Minibinder substitutions against the Required for excision 1-B domain-containing protein

The target was the Required for excision 1-B domain-containing protein from Eubrachyura.
Target sequence: MRDQPEVRQEGQEAAALVSRFNQLQEERVLTYRRLEDGHKVYLASGPQYDFPTYRQCVHEATQAFSRVSDGVLEVEAELRKANHTALANIIEAIQECERRKLELTVHQQLARQMVEEVGSGELEQSKVRELRGQLGKVVEDINDLLTELRYEAWGDGEGA
Starting minibinder: MRRSDDESDEERELRRRLGRNPWDPLEVLEFLIWRIGEAMANGDPDRARRILRIAIEVLEDFMAEQEQ

Predicted starting complex, target first:
């Protein structure tokens, strides 16, 4: 009798932490969309580029990503404290991929700016395409890890 | 042909900021956008191009070091 309530309580705690991670991840996705949309608007504002608006967009994204990162670190720490190490490891792997995604996103925006603002040659355009491919691969890796997280959270109630 | 004299104090400072430590990509992006916007507003697209080229080079080096 006592064991059944404790098992359900532990499963509910892990599920709540994974749900909070998923909410933080959704906020991250929305922040990327705002950053991308802001960059597209900036590039379309030429030849009198609206730099102040784009800079504000980047600043707001920086603040949002910082809040998300802090929240994810807290979720990871709470999962480890509650001995849900497999879930925490998957979230840590997601964070490593997300760091790379952000670096590639910054790289791609700079490369696109070079192409659009200065009309650079074929090497610069080829670089934009290469970065798009690398970003696509990282997004696939993140989606695979998110799927793995869902399976691990489901199986955690059966025996970890 | 080397372009050692083409690197201004700004370009050396940029390489130092971007290459010395892991950096927060968005803080770097915000700084770069400010410098690029300043160059474009002053009618100096060559400076903007040089800033972008250095930033891309540093990013590629950083990312290559992190890959297996």
């Amino acid at each position: 009798m006592r064991d059944q309530p404790e098992v359900r309580q532990e499963g509910q705690e892990a599920a709540a932490l994974v749900s909070r991670f998923n909410q933080l991840q959704e906020e991250r996705v929305l922040t990327y969309r705002r950053l991308e949309d802001g960059h597209k608007v900036y590039l379309a504002s030429g030849p009198q580029y609206d730099f102040p608006t784009y800079r504000q967009c980047v600043h707001e994204a920086t603040q949002a990503f910082s809040r998300v990162s802090d929240g994810v670190l807290e979720v990871e720490a709470e999962l480890r404290k509650a001995n849900h190490t497999a879930l925490a490891n998957i979230i840590e792997a997601i964070q490593e991929c997300e760091r790379r995604k952000l670096e590639l996103t910054v790289h791609q925006q700079l490369a696109r700016q070079m192409v659009e603002e200065v009309g650079s040659g074929e090497l610069e355009q080829s670089k934009v395409r290469e970065l798009r491919g690398q970003l696509g691969k990282v997004v696939e890796d993140i989606n695979d890890l998110l799927t793995e997280l869902r399976y691990e959270a489901w199986g955690d109630g059966e025996g970890a | 042909m080397r372009r050692s004299d083409d690197e201004s104090d700004e370009e050396r400072e940029l390489r130092r900021r971007l290459g010395r430590n892991p950096w927060d990509p968005l803080e770097v992006l915000e700084f770069l956008i400010w410098r690029i916007g300043e160059a474009m507003a002053n009618g100096d697209p060559d400076r903007a191009r040089r800033i972008l080229r250095i930033a891309i080079e540093v990013l590629e080096d950083f990312m290559a070091e992190q890959e297996q």
The structures and all the binding effects described here were computed; none was measured.

The first round made p.Ile36Met/p.Leu59His in the starting design, which served as the baseline. Residue 36 lies in the binder's second helix and residue 59 in its third. The starting design had no reliable modelled placement on the target, so the contacts of the old side chains could not be read. The pair ranked about level with the baseline, which was kept. The new side chains could not be placed reliably either, so the contacts offer no reason.

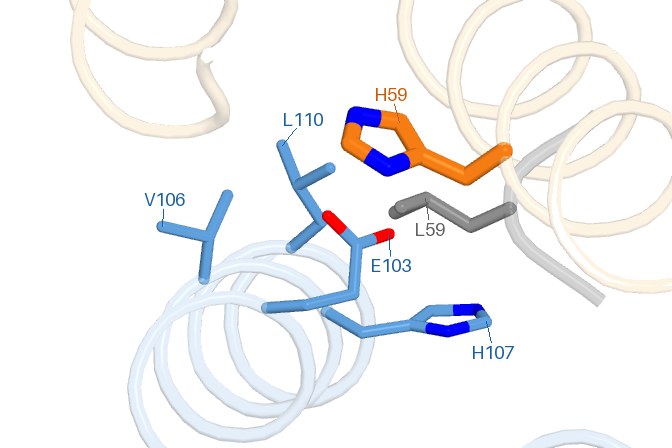
Close-up of p.Leu59His, with the old side chain in gray, the new one in orange and target residues Glu103, Val106, His107 and Leu110 in blue. Dashes in these pictures mark polar contacts in a single prediction; only those that persist from model to model count as bonds in the text.

The next round returned to the baseline and made p.Pro25Ser/p.Arg49Lys/p.Leu59Ile. Residue 25 sits in the second helix, the other two in the third, and their original contacts were again unknown. The predicted ranking hardly moved, and the baseline stayed. Two of the three changes were mild, Lys49 keeping the positive charge and Ile59 the nonpolar character, which may be why so little happened.

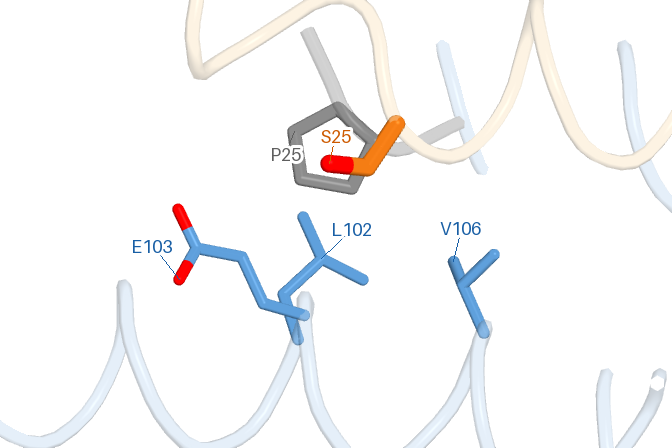
Close-up of p.Pro25Ser with target residues Leu102, Glu103 and Val106.

Two leucines of the second helix were then changed together, p.Leu26Asn/p.Leu29Val, still without a dependable view of what either had touched. This version ranked lower, so the baseline was unchanged. Asn26 put a polar group where a nonpolar one had been, a plausible cost, but the round could not separate it from the trimming at residue 29.

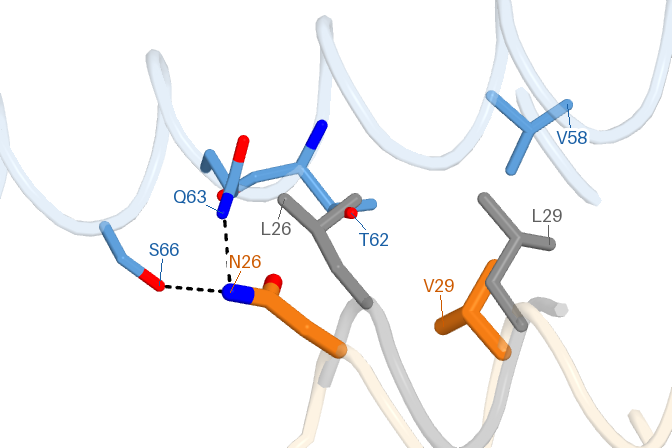
Close-up of p.Leu26Asn/p.Leu29Val, the old binder laid onto the new pose, with target residues Val58, Thr62, Gln63 and Ser66.

A single substitution followed in the third helix, p.Leu52Asp, the leucine's contacts being equally uncertain. It was predicted to weaken binding and was not carried forward. A negative charge in place of a nonpolar side chain probably suited this position poorly, whether the harm fell on the interface or on the binder's own fold.

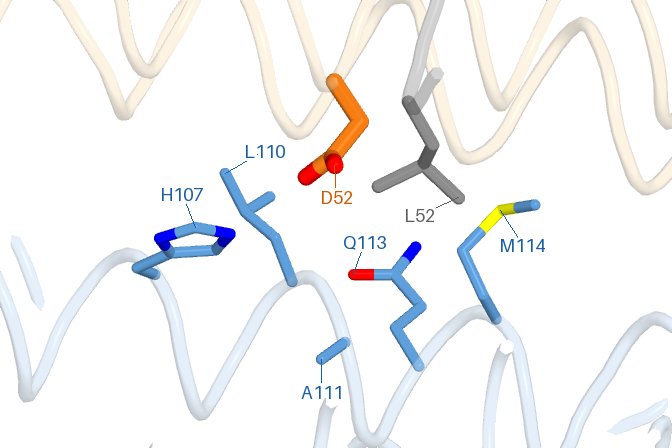
Close-up of p.Leu52Asp with target residues His107, Leu110, Ala111, Gln113 and Met114.

The following round combined p.Leu32Ala/p.Ile56Tyr/p.Gln66Glu, with residue 32 in the second helix and 56 and 66 in the third. None of the old side chains had a trustworthy placement. The triple ranked higher and became the baseline. Its contacts could now be read: Tyr56 lay against the target's His107, Ala111 and Lys127, and Glu66 formed a salt bridge with the target's Arg99, though close to the like charge of the target's Glu103. Ala32 made only slight contact with the target's Leu110. Added aromatic surface and a charge opposite Arg99 may both have helped, but the three changes were not tested apart.

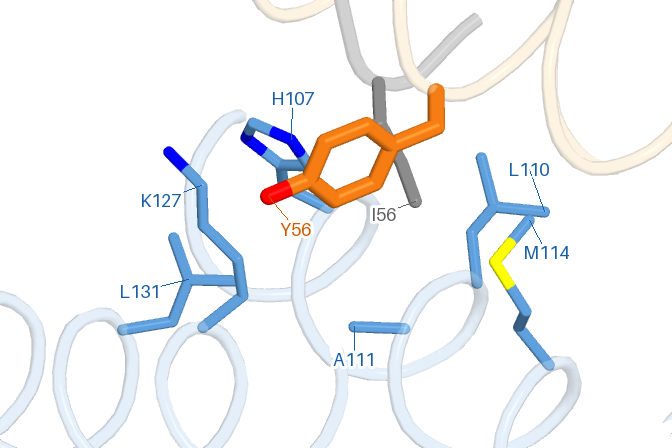
Close-up of p.Ile56Tyr with target residues His107, Leu110, Ala111, Met114, Lys127 and Leu131.

On that baseline came p.Trp23Tyr/p.Glu30Gln/p.Ile33Asp. Trp23, in the loop leading into the second helix, had no steady contact with the target. Glu30 rested against the target's Arg55 and His59 and was salt-bridged to Arg55, while Ile33 lay on the target's Phe51, Tyr54 and Arg55. The ranking came out about even, and the baseline was retained. The binder had settled in a different pose, in which Gln30 hydrogen-bonded to the target's Ser66, Asp33 hydrogen-bonded to His59 and also lay near Thr62, and Tyr23 grazed Arg99. New polar contacts may have offset the lost ones, but the shift makes a residue-by-residue comparison unsafe.

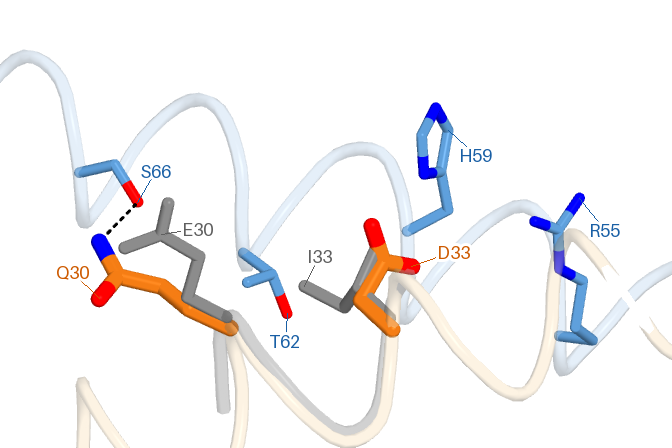
Close-up of p.Glu30Gln/p.Ile33Asp, the old binder laid onto the new pose, with target residues Arg55, His59, Thr62 and Ser66.

Next was p.Pro25Arg/p.Glu30Asp/p.Glu66Gln. In the baseline, Pro25 touched the target's Leu102, Glu103 and Val106, Glu30 paired with Arg55 and also touched His59, and Glu66 was salt-bridged to Arg99. The combination ranked lower and was dropped. Arg25 gained a salt bridge with the target's Glu103 but no longer reached Val106. Asp30 kept its salt bridge with Arg55 but lost His59, and Gln66 only brushed Arg99. The missing charge at residue 66 is one likely cost, though three changes were made at once.

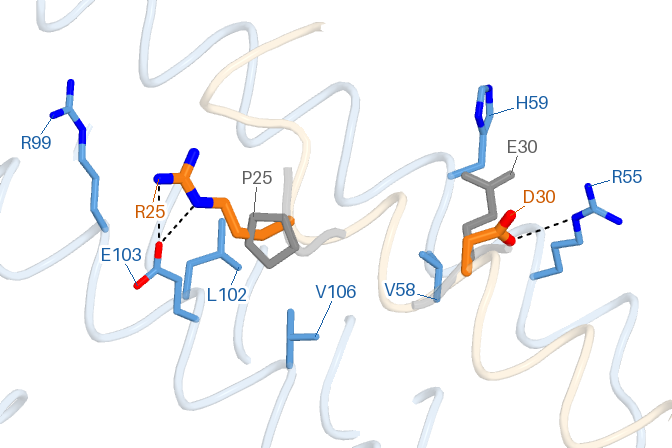
Close-up of p.Pro25Arg/p.Glu30Asp with target residues Arg55, Val58, His59, Arg99, Leu102, Glu103 and Val106.

The same baseline then received p.Pro25Val/p.Ile33Val. Pro25 had its contacts with Leu102, Glu103 and Val106, and Ile33 those with Phe51, Tyr54 and Arg55. The pair was predicted to strengthen binding and became the baseline. Val25 touched the same three target residues as the proline. Val33 contacted the target's Tyr42 and Tyr54, and its backbone hydrogen-bonded to Tyr42. Elsewhere, Pro22 now met Arg99, and Trp23 reached the target's Thr62 and Phe65. That extra loop contact may account for the gain, but which substitution brought it about is unknown.

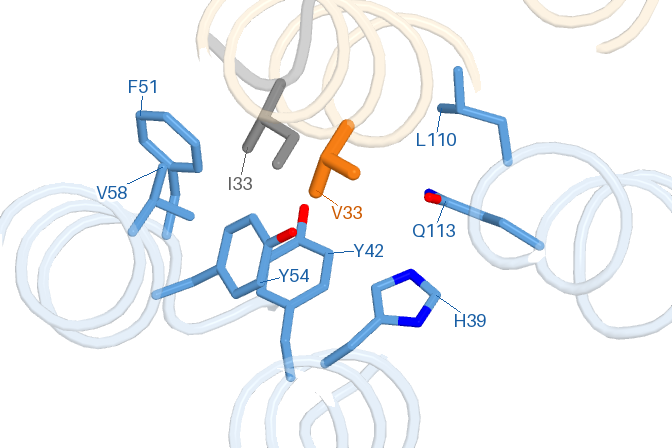
Close-up of p.Ile33Val with target residues His39, Tyr42, Phe51, Tyr54, Val58, Leu110 and Gln113.

The next round was p.Leu26Val/p.Glu67Asp. Leu26 was in contact with the target's Leu35, Ala61, Thr62 and Phe65; Glu67, near the end of the third helix, lay along Arg100 and was salt-bridged to it. The double change ranked lower, and the baseline held. Val26 kept Thr62 and Phe65 and added Leu102, but lost Leu35 and Ala61. Asp67 kept its salt bridge. Trp23 moved off Thr62, Phe65 and Ser66 toward Gln95 and Arg99. The smaller side chain at residue 26 may have filled its site less well, though the pair was never split.

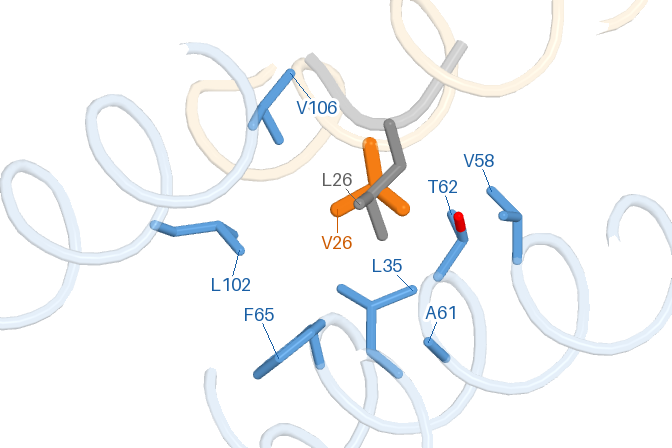
Close-up of p.Leu26Val with target residues Leu35, Val58, Ala61, Thr62, Phe65, Leu102 and Val106.

Then came p.Trp23Ala/p.Glu30Lys. Trp23 was lying over the target's Thr62, Phe65, Ser66 and Ser69, and Glu30 was against Phe51. Predicted binding weakened, and neither change was kept. Ala23 retained only faint contact with Thr62 and Leu102, while Lys30 touched Phe51, Arg55 and Val58. The lost aromatic surface and a positive charge beside Arg55 are both reasonable suspects.

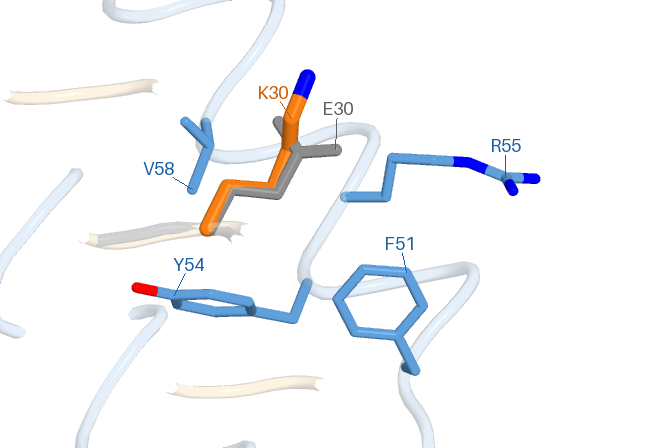
Close-up of p.Glu30Lys with target residues Phe51, Tyr54, Arg55 and Val58.

One loop residue was changed next, p.Pro22Gln, the proline having rested against the target's Arg99. It ranked lower, leaving the baseline in place. Gln22 hydrogen-bonded to the target's Ser69 instead, and Trp23 gained Leu102, but Leu59 lost its contact with His107. The new hydrogen bond apparently did not make up for the nonpolar contacts given up.

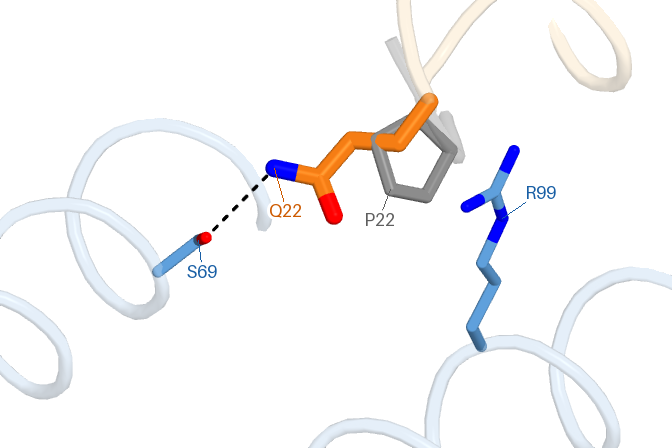
Close-up of p.Pro22Gln with target residues Ser69 and Arg99.

The round after that made p.Leu26Lys/p.Tyr56Phe/p.Glu67Ala. Leu26 touched Leu35, Ala61, Thr62 and Phe65. Tyr56 touched His107, Leu110 and Ala111 and hydrogen-bonded to the backbone of Ala111, and Glu67 was salt-bridged to Arg100. The triple ranked far lower and was discarded. Lys26 still lay along Thr62, Phe65 and Leu102, Phe56 kept all three of the tyrosine's neighbors, and Ala67 had no steady contact. Trp23 also lost Thr62, Phe65 and Ser66. A charge placed among nonpolar groups and a lost salt bridge are likely contributors, not separable here.

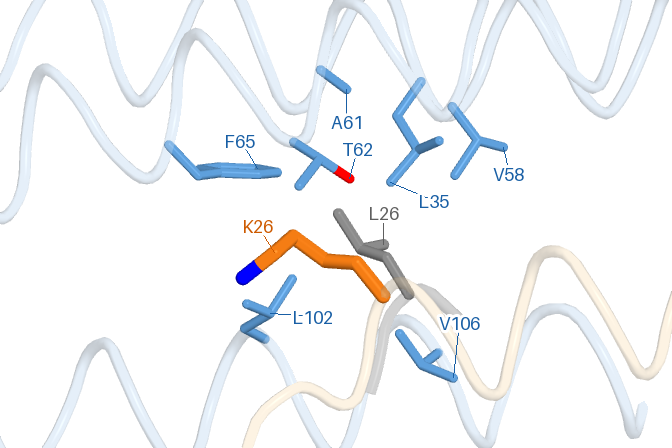
Close-up of p.Leu26Lys with target residues Leu35, Val58, Ala61, Thr62, Phe65, Leu102 and Val106.

In p.Trp34Pro, the residue replaced was a second-helix tryptophan lying on the target's Phe51. Binding was predicted to weaken greatly, and the baseline stood. Pro34 still touched Phe51, but Trp23 lost Thr62, Phe65 and Ser66. Proline tends to disrupt a helix when placed within one, so the damage probably came through the binder's shape.

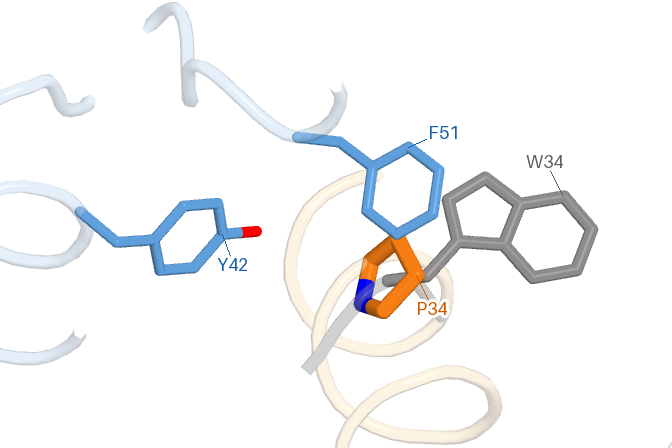
Close-up of p.Trp34Pro with target residues Tyr42 and Phe51.

p.Tyr56Phe was then tried alone, removing the hydroxyl from the tyrosine that touched His107, Leu110 and Ala111 and hydrogen-bonded to the Ala111 backbone. The ranking was essentially unchanged, so the tyrosine stayed. Phe56 kept His107 and Ala111. The aromatic ring seems to matter more here than the hydrogen bond.

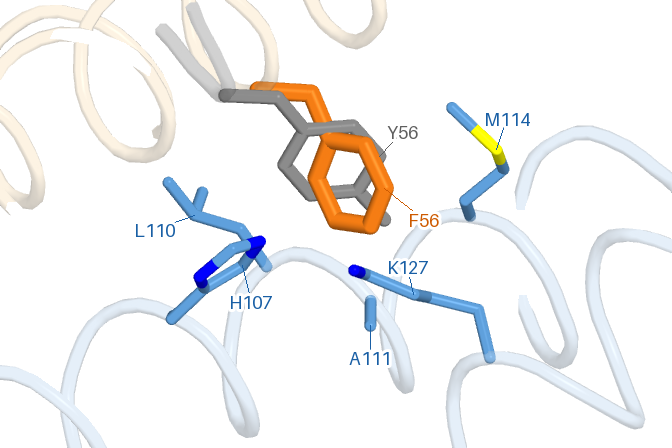
Close-up of p.Tyr56Phe with target residues His107, Leu110, Ala111, Met114 and Lys127.

Three third-helix positions changed together in p.Arg49Tyr/p.Leu59Arg/p.Glu66His. Arg49 lay along the target's Met114 and Val118, Leu59 along Val106 and His107, and Glu66 was salt-bridged to Arg99. The result ranked lower and was set aside. Tyr49 kept only Met114. Arg59 kept His107 and formed a salt bridge with Glu103, while His66 had no steady contact. Pro22 lost Arg99, and Trp23 lost Thr62 and Phe65. Losing the charge pair with Arg99 may have contributed, but the round isolated nothing.

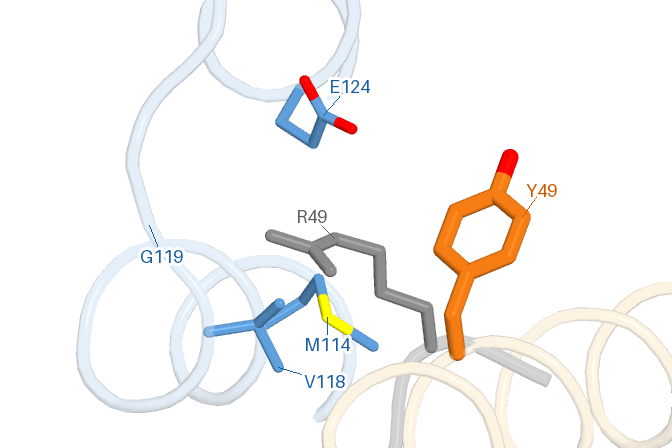
Close-up of p.Arg49Tyr with target residues Met114, Val118, Gly119 and Glu124.

The next round was p.Leu59Val alone, at the leucine in contact with Val106 and His107. It ranked far higher and became the baseline. Val59 touched His107 and Leu110, and nearby Leu26 gained Val58, Ala55 gained Leu110 and Tyr56 gained Met114. A slightly smaller nonpolar side chain may have let its neighbors fit better, but these modest changes do not fully explain so large a predicted gain.

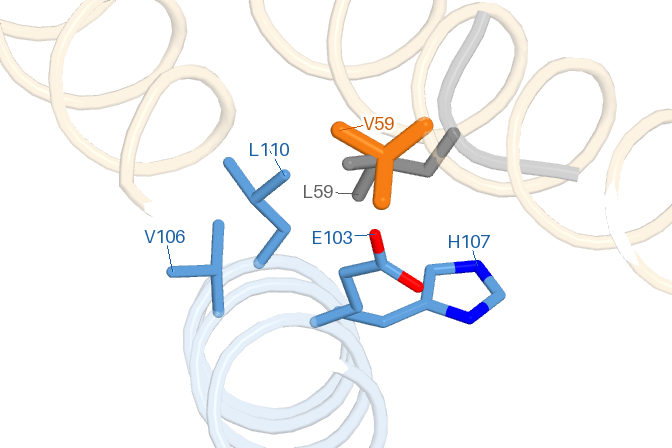
Close-up of p.Leu59Val with target residues Glu103, Val106, His107 and Leu110.

This last version was the best overall, ranking far higher than the starting design and carrying p.Pro25Val/p.Leu32Ala/p.Ile33Val/p.Ile56Tyr/p.Leu59Val/p.Gln66Glu, with a confidently modelled interface.
Final sequence: MRRSDDESDEERELRRRLGRNPWDVLEVLEFAVWRIGEAMANGDPDRARRILRIAYEVVEDFMAEEEQ

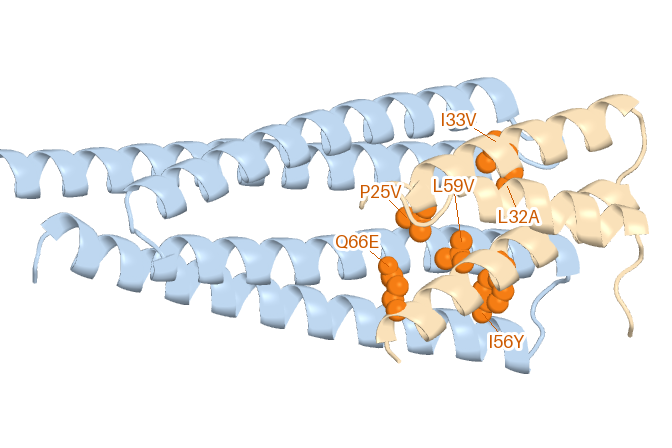
The whole final complex, target in pale blue and binder in pale orange, with the side chains that differ from the start as orange spheres.

Taken together, the predictions favored a binder that laid nonpolar side chains from its second and third helices along the target's Val58, Phe65, Leu102, Val106 and Leu110. Leucine was favored at residue 26, where Asn, Val and Lys all appeared in lower-ranked rounds, though never alone. Residue 52 favored leucine over a negative charge, and residue 59 favored valine, both in single tests. Residue 56 favored an aromatic ring, with or without its hydroxyl. Valine at residues 25 and 33 was supported only as a pair.

In the loop, Pro22 was favored over glutamine when tested alone, and a broad aromatic at residue 23 looked useful, although its loss was tested only alongside Lys30. Around the rim, the predictions leaned toward negative charges facing the target's arginines: Glu30 toward Arg55, Glu66 toward Arg99 and Glu67 toward Arg100. Those three rest on combined rounds, and Gln30 ranked level in a different pose. The things to avoid were a charge within the nonpolar stretch, as at residue 52, and a proline inside the second helix, as at residue 34.